Researcher: The target is a DUF4248 domain-containing protein from Bacteroidaceae: MKELIEEKKFEMRAYDKVELALLYCPGRSAESALKTLMRWIKQCQPLMQALGGIGYNVRRHRFLRQEVEQIVRHLGEP

The starting design is a 67-residue minibinder: GIPYGMRLLRRSLNGSEEEIIRYFYEAVEYARRERESRDSRLFVYNLFIDLMREEGIDTSEFERYLQ

In silico complex, binder last:
């Protein structure tokens, strides 16, 4: 099996919340990464306001592309 | 701004105690140099201090930056 040379190119698209969390917090368990990312988002009031303005649904298991754009704008790329 | 501090925090996530502390002070210096607002500074510093607690690092020296 060939070992891949990893080029970290972040794609601006929709992600499962756990998927995006693991990009922000590599090397962490899925549970730990998700808790961490959600804490960062909740503590960032301007980001929460932006997400509310585009209809963010906390119950959904995915971030939509527009929501990912807002997260990256406020927190930076993973 | 906050994205720069978050990049330093991301670099710290799996770092040694020494690396976490070094990145914390780099975030402090950046925020001072860029004259970041108190709210922006506290957001980043609280996240660093949370990381230090999770890693078992004594946070008493660093908590003064929250004042």

Where do they meet?

Modeller: The site includes the target's helical residues Y24, R39, W40, Q43 and L75, and loop residues C25 to R28, C44 and G76 to P78. The binder's helices 1 and 3 surround target W40 with M6, L9, R10, L13 and L47, while its D50 and E54 pair with target arginines. All structures here, and all gains or losses in binding, are computational estimates rather than measurements.

Researcher: With the starting design as the reference, what does P3→R + L13→E do?

Modeller: Predicted binding is reduced. In helix 1, P3 rests on target G76, while L13 lies against target C25, R28 and W40. The candidate has no reliable pose. Burying a charge beside tryptophan is plausibly costly, but either mutation could be responsible.

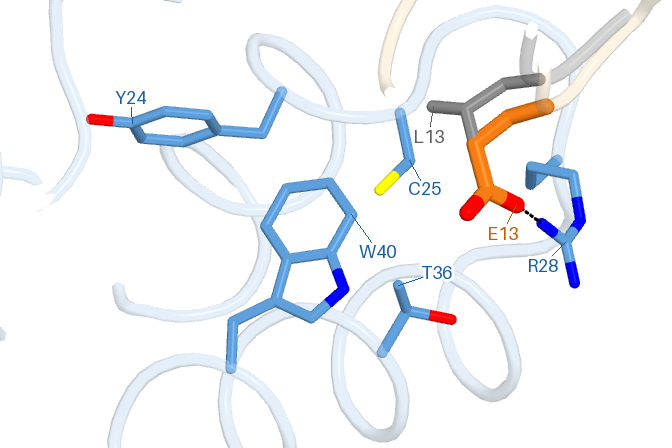
L13→E with target Y24, C25, R28 and W40, showing the old side chain in gray, the new in orange and target residues in blue. Only one of the repeated predictions is pictured each time, with dashes for its possible hydrogen bonds; the text follows the consensus of the predictions, so the two can differ.

Researcher: What about P3→H + N14→R?

Modeller: The pair is predicted to be harmful. Besides replacing the proline, it removes the loop asparagine that hydrogen-bonds to the backbone of target P26. Arginine may be too long for that bond, though the new contacts are uncertain.

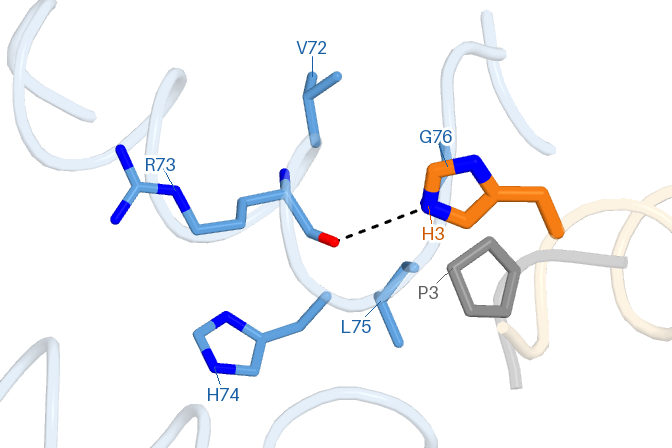
P3→H beside target H74, L75 and G76.

Researcher: And L13→P?

Modeller: Predicted affinity is lower, and no dependable pose emerges. L13 provides both nonpolar packing and a backbone hydrogen bond to target R28. Proline offers less reach and probably distorts the end of helix 1.

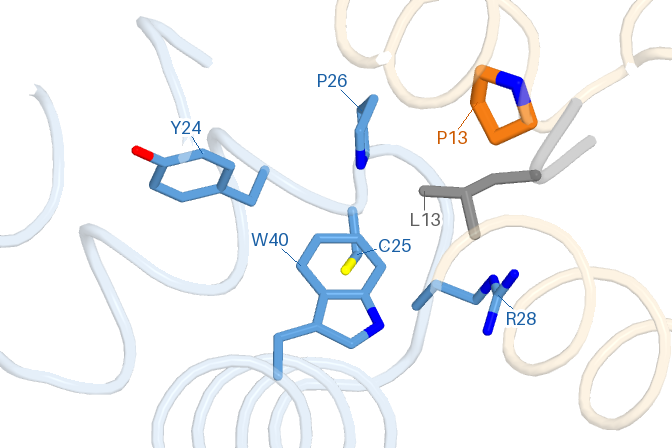
L13→P near target C25, R28 and W40.

Researcher: How does P3→N + S40→W fare?

Modeller: It is predicted to be harmful. The proline against target G76 goes, while binder S40, in helix 3, has no stable contact to lose. Without a trustworthy pose, the two effects cannot be separated.

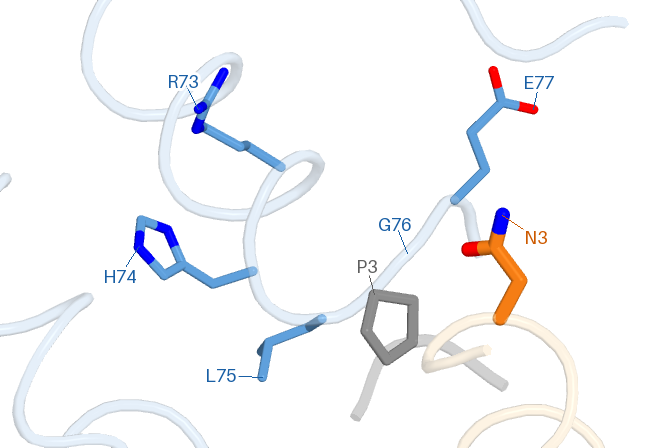
P3→N with target L75, G76 and E77.

Researcher: What about S12→A + S40→W?

Modeller: Predicted binding is improved, and this becomes the reference. Neither position steadily touches the target, before or after. Elsewhere, binder L47 gains target R39, while binder R10 loses target Y24 and binder F43 loses target L75. These shifts don't clearly explain the gain. Alanine may stabilize helix 1, but neither mutation is isolated.

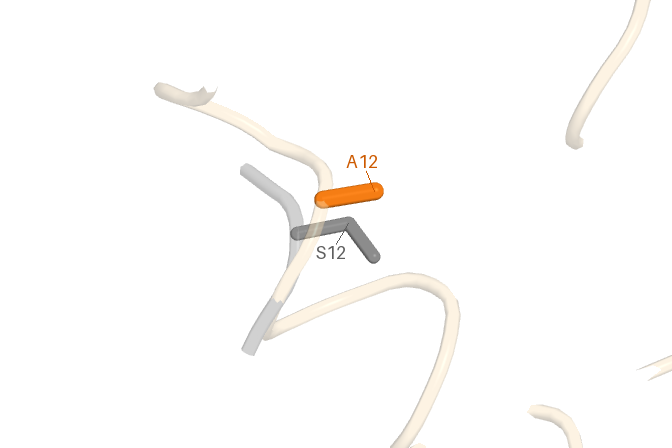
S12→A, with no target residue near enough to draw.

Researcher: What happens with M6→L + L47→M?

Modeller: Predicted affinity is lower. Binder position 6 still touches target W40 and L75, and position 47 keeps target R39 and W40 while adding Q43. Binder F43 also reaches target W40. The added contacts don't account for the loss; the original shapes may simply fit better.

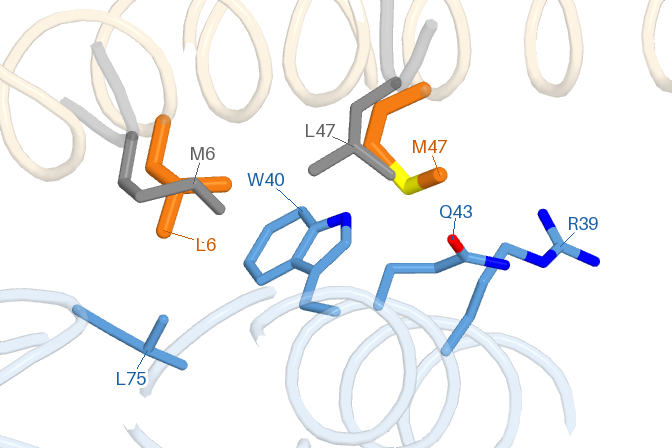
M6→L + L47→M around target R39, W40, Q43 and L75.

Researcher: And F43→Y?

Modeller: Predicted affinity is much higher, making this the new reference. In helix 3, phenylalanine lies against target Q43 and C44. Tyrosine keeps both, adds packing against target W40 and hydrogen-bonds to that residue's backbone. The only chemical difference is a hydroxyl, which likely anchors the ring in place.

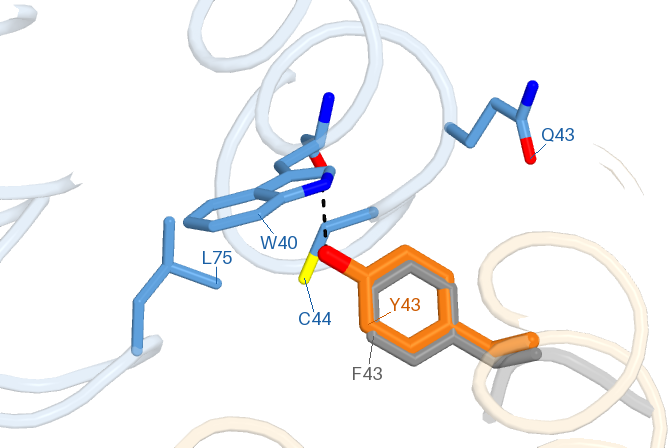
F43→Y among target W40, Q43, C44 and L75.

Researcher: What does R10→W + Y43→W do?

Modeller: It is predicted to be very harmful. In this reference, binder R10 lies along target Y24, W40 and P78 and bonds to the backbone of target E77. The candidate cannot be placed reliably. Tryptophan may crowd either position, and it lacks the tyrosine hydroxyl.

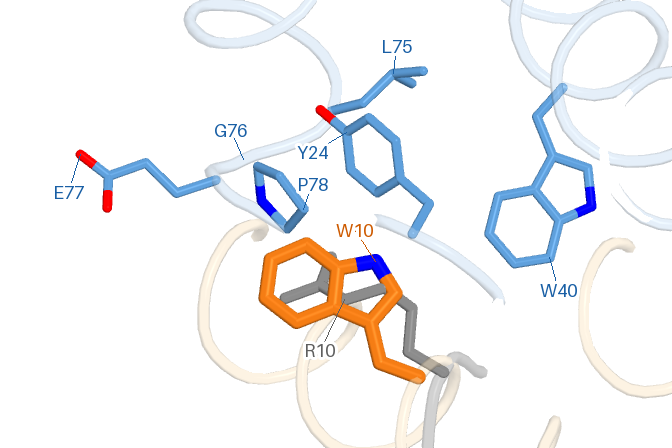
R10→W with target Y24, W40, E77 and P78.

Researcher: How about D39→E?

Modeller: Predicted binding is reduced. This helix 3 position keeps its charge and gains a methylene, but neither side chain steadily meets the target, so the contacts offer no explanation.

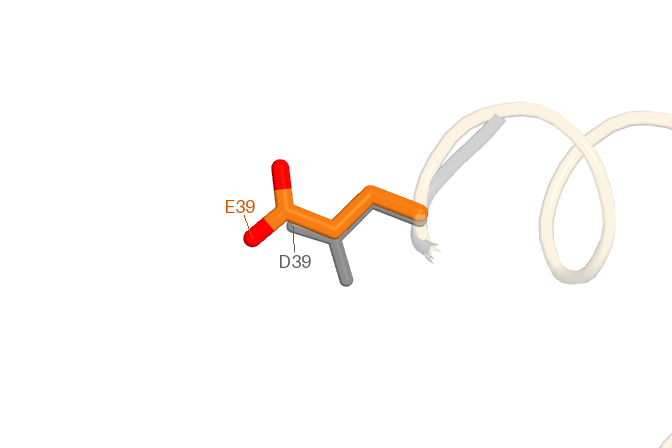
D39→E, with no target residue within drawing range.

Researcher: And R11→E + E36→V?

Modeller: Predicted affinity is much lower. Neither position, in helix 1 and a loop respectively, holds a target contact before or after. However, binder R10 leaves target W40 and shifts its backbone bond from target E77 to P78, and binder N14 loses a hydrogen bond to target R28. The altered charges may act indirectly, through the binder's fold.

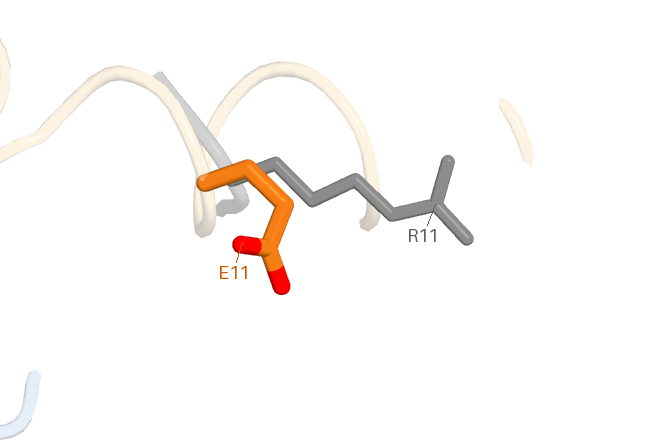
R11→E, with no target residue close enough to show.

Researcher: What comes of L47→F + D50→Q?

Modeller: Predicted binding is greatly reduced. In helix 3, F47 adds target Q43 to the leucine's contacts, but binder Y43 stops packing against target W40. Binder Q50 makes a hydrogen bond to target R39 where aspartate makes a salt bridge. Crowding and the lost charge are both plausible causes.

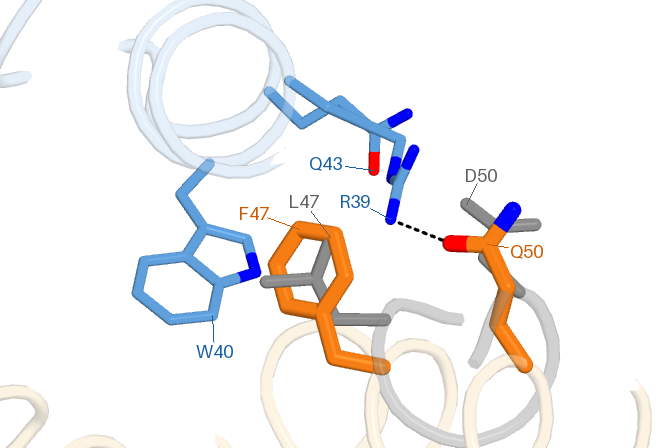
L47→F + D50→Q beside target R39, W40 and Q43.

Researcher: What about N14→S + Y43→F?

Modeller: Together they are predicted to be very harmful, with no convincing pose. Phenylalanine cannot make the tyrosine's bond to the backbone of target W40, and serine may be too short to bridge target P26 and R28 as asparagine does.

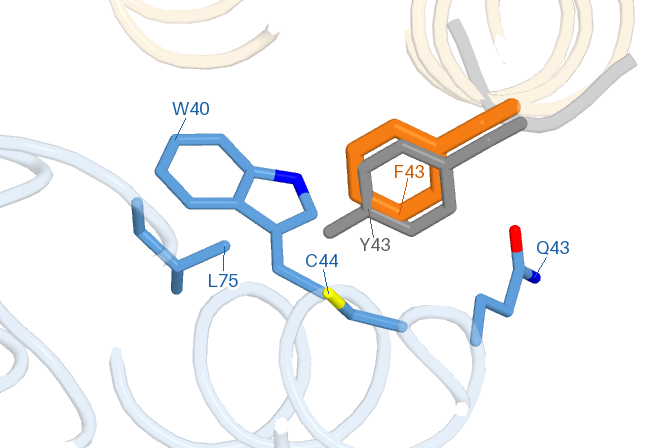
Y43→F near target W40, Q43 and C44.

Researcher: And N14→E + E55→Q?

Modeller: Predicted affinity is far lower. Binder E14 only grazes target P26, losing the asparagine's hydrogen bonds. In helix 3, the salt bridge from E55 to target R28 fades to a marginal contact with glutamine. Both mutations appear to loosen the hold on the same target loop.

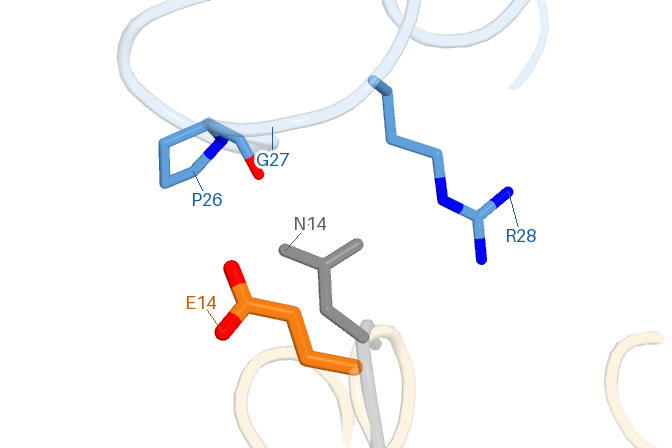
N14→E beside target P26, G27 and R28.

Researcher: How does I2→V + L51→F do?

Modeller: Predicted binding is sharply reduced. Locally little changes: position 2, in helix 1, still meets target L75, and position 51, in helix 3, still brushes target R28. Yet binder R10 trades target W40, E77 and P78 for P26, and binder E54 gains a salt bridge to target K35. That suggests a less favorable seating of the binder.

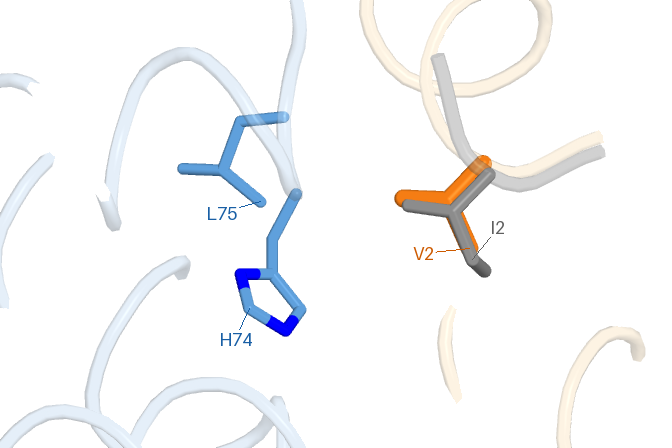
I2→V with target H74 and L75.

Researcher: What about I2→W + R10→V?

Modeller: This candidate is predicted to be very harmful, and its placement is uncertain. Tryptophan may be too bulky against target L75. Valine, short and branched, probably cannot span target Y24, W40 and P78 as arginine does.

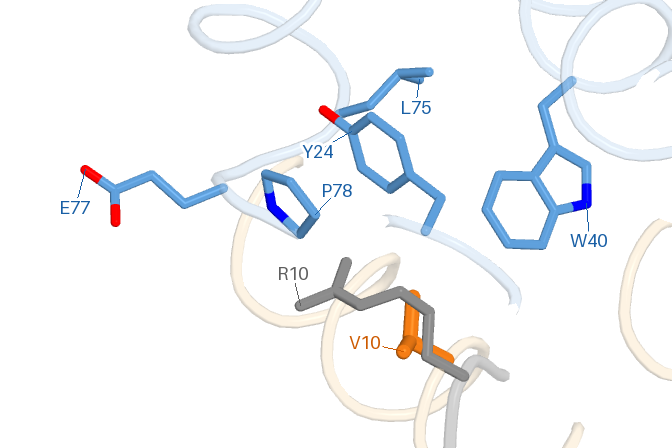
R10→V among target Y24, W40 and P78.

Researcher: And L51→K?

Modeller: Predicted affinity is much lower, with no reliable pose. Leucine makes only glancing contact with target R28, so lost interface packing explains little. Lysine might repel that arginine or disturb the binder's own packing.

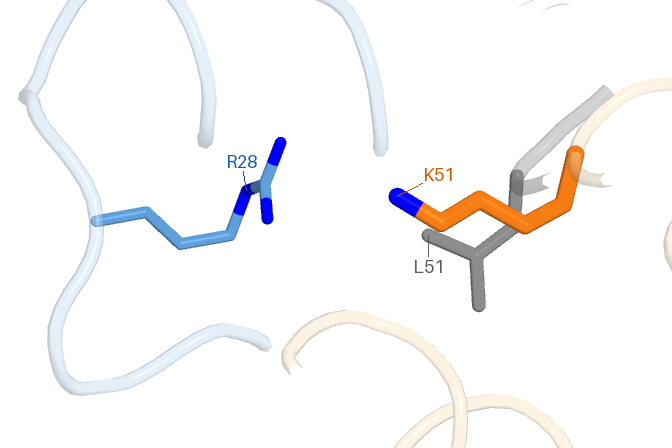
L51→K beside target R28.

Researcher: What does E54→P + E55→N do?

Modeller: Predicted binding is greatly reduced. Binder E54 forms salt bridges with target R28 and R39, and binder E55 with R28. The new contacts are unresolved, but both charges disappear, and proline may also disrupt helix 3.

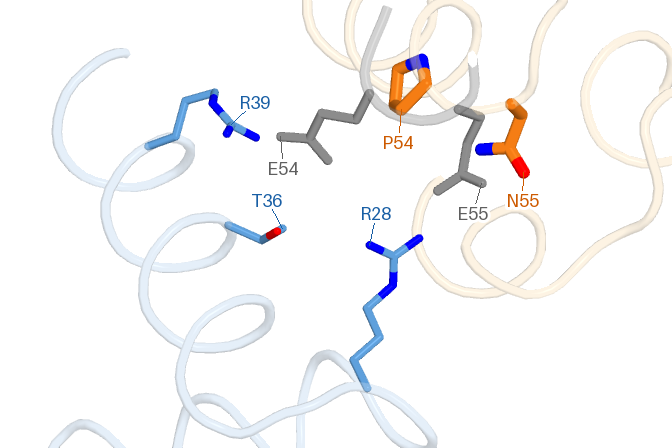
E54→P + E55→N near target R28, T36 and R39.

Researcher: How about Y43→G + D50→L?

Modeller: The pair is predicted to be very harmful and gives no credible pose. Glycine removes the ring and hydroxyl that engage target W40, while leucine cannot replace the aspartate's salt bridge to target R39. Either loss could matter.

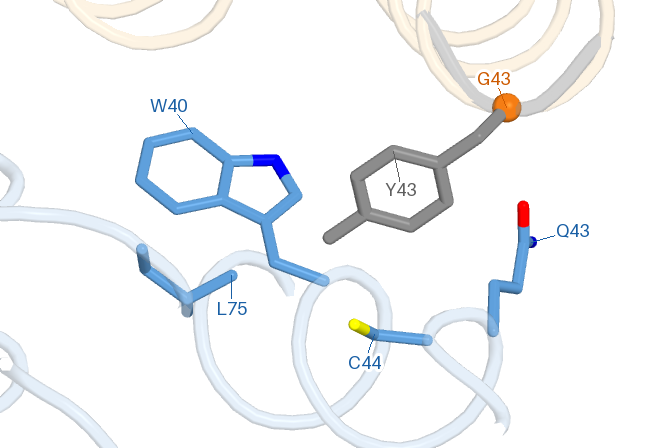
Y43→G laid onto the earlier design's pose, with target W40, Q43, C44 and L75.

Researcher: And R10→M + D39→E?

Modeller: This is predicted to be helpful and becomes the reference. Methionine keeps the arginine's packing against target Y24, W40 and P78, and binder R7 takes over the hydrogen bond to the backbone of target E77. Binder E39 has no steady contact. Since D39→E alone lowers predicted affinity, R10→M is the likely source of the gain, perhaps because a flexible, uncharged chain suits this nonpolar patch.

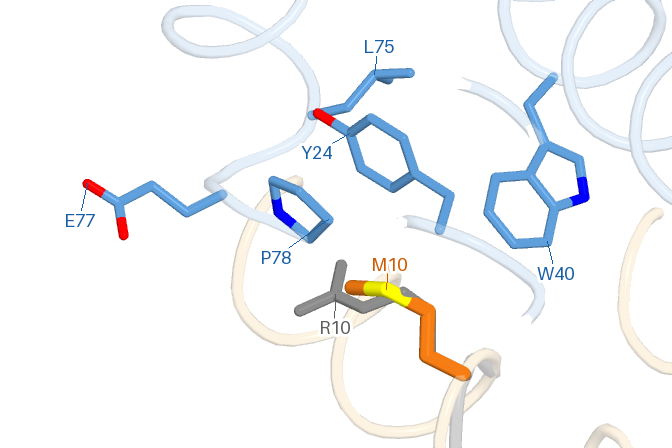
R10→M with target Y24, W40, E77 and P78.

Researcher: Which design is best overall?

Modeller: The one carrying R10→M + S12→A + D39→E + S40→W + F43→Y. Its predicted binding is greatly improved over the start, and its interface is modelled with confidence.

Its sequence is: GIPYGMRLLMRALNGSEEEIIRYFYEAVEYARRERESREWRLYVYNLFIDLMREEGIDTSEFERYLQ

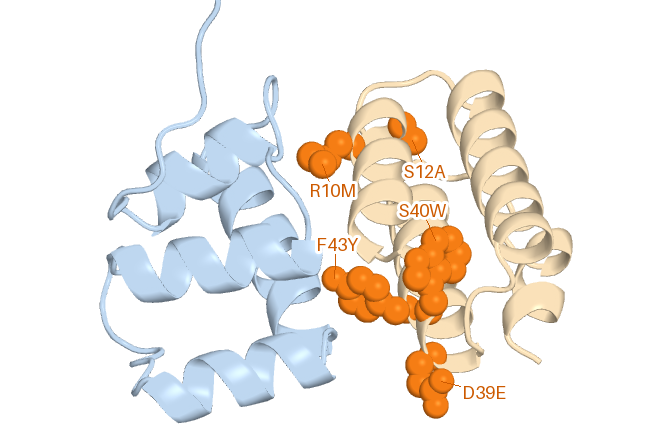
The final complex, with the target pale blue, the binder pale orange and side chains that differ from the start as orange spheres.

Researcher: What does this target want from a binder?

Modeller: The predictions favor a fitted nonpolar surround for target W40, supplied by binder M6, L9, M10, L13 and L47, with binder I2 and P3 covering target L75 and G76. The clearest preference is tyrosine at binder position 43, which combines ring packing with a hydrogen bond to the target backbone. Position 10 appears to suit a long, flexible side chain.

Around that center, they favor binder N14 bonding to target P26 and R28, a donor such as binder R7 for the backbone of target E77, and acidic residues at binder 54 and 55 facing the target arginines. Binder D50 is retained too, though its salt bridge is absent from the final interface. Many of these preferences rest on paired mutations and are therefore tentative.

The predictions argue against proline within the contacting stretches of helix, lysine at binder 51, bulkier aromatics around target W40, and removing the polar partners of target R28 and R39.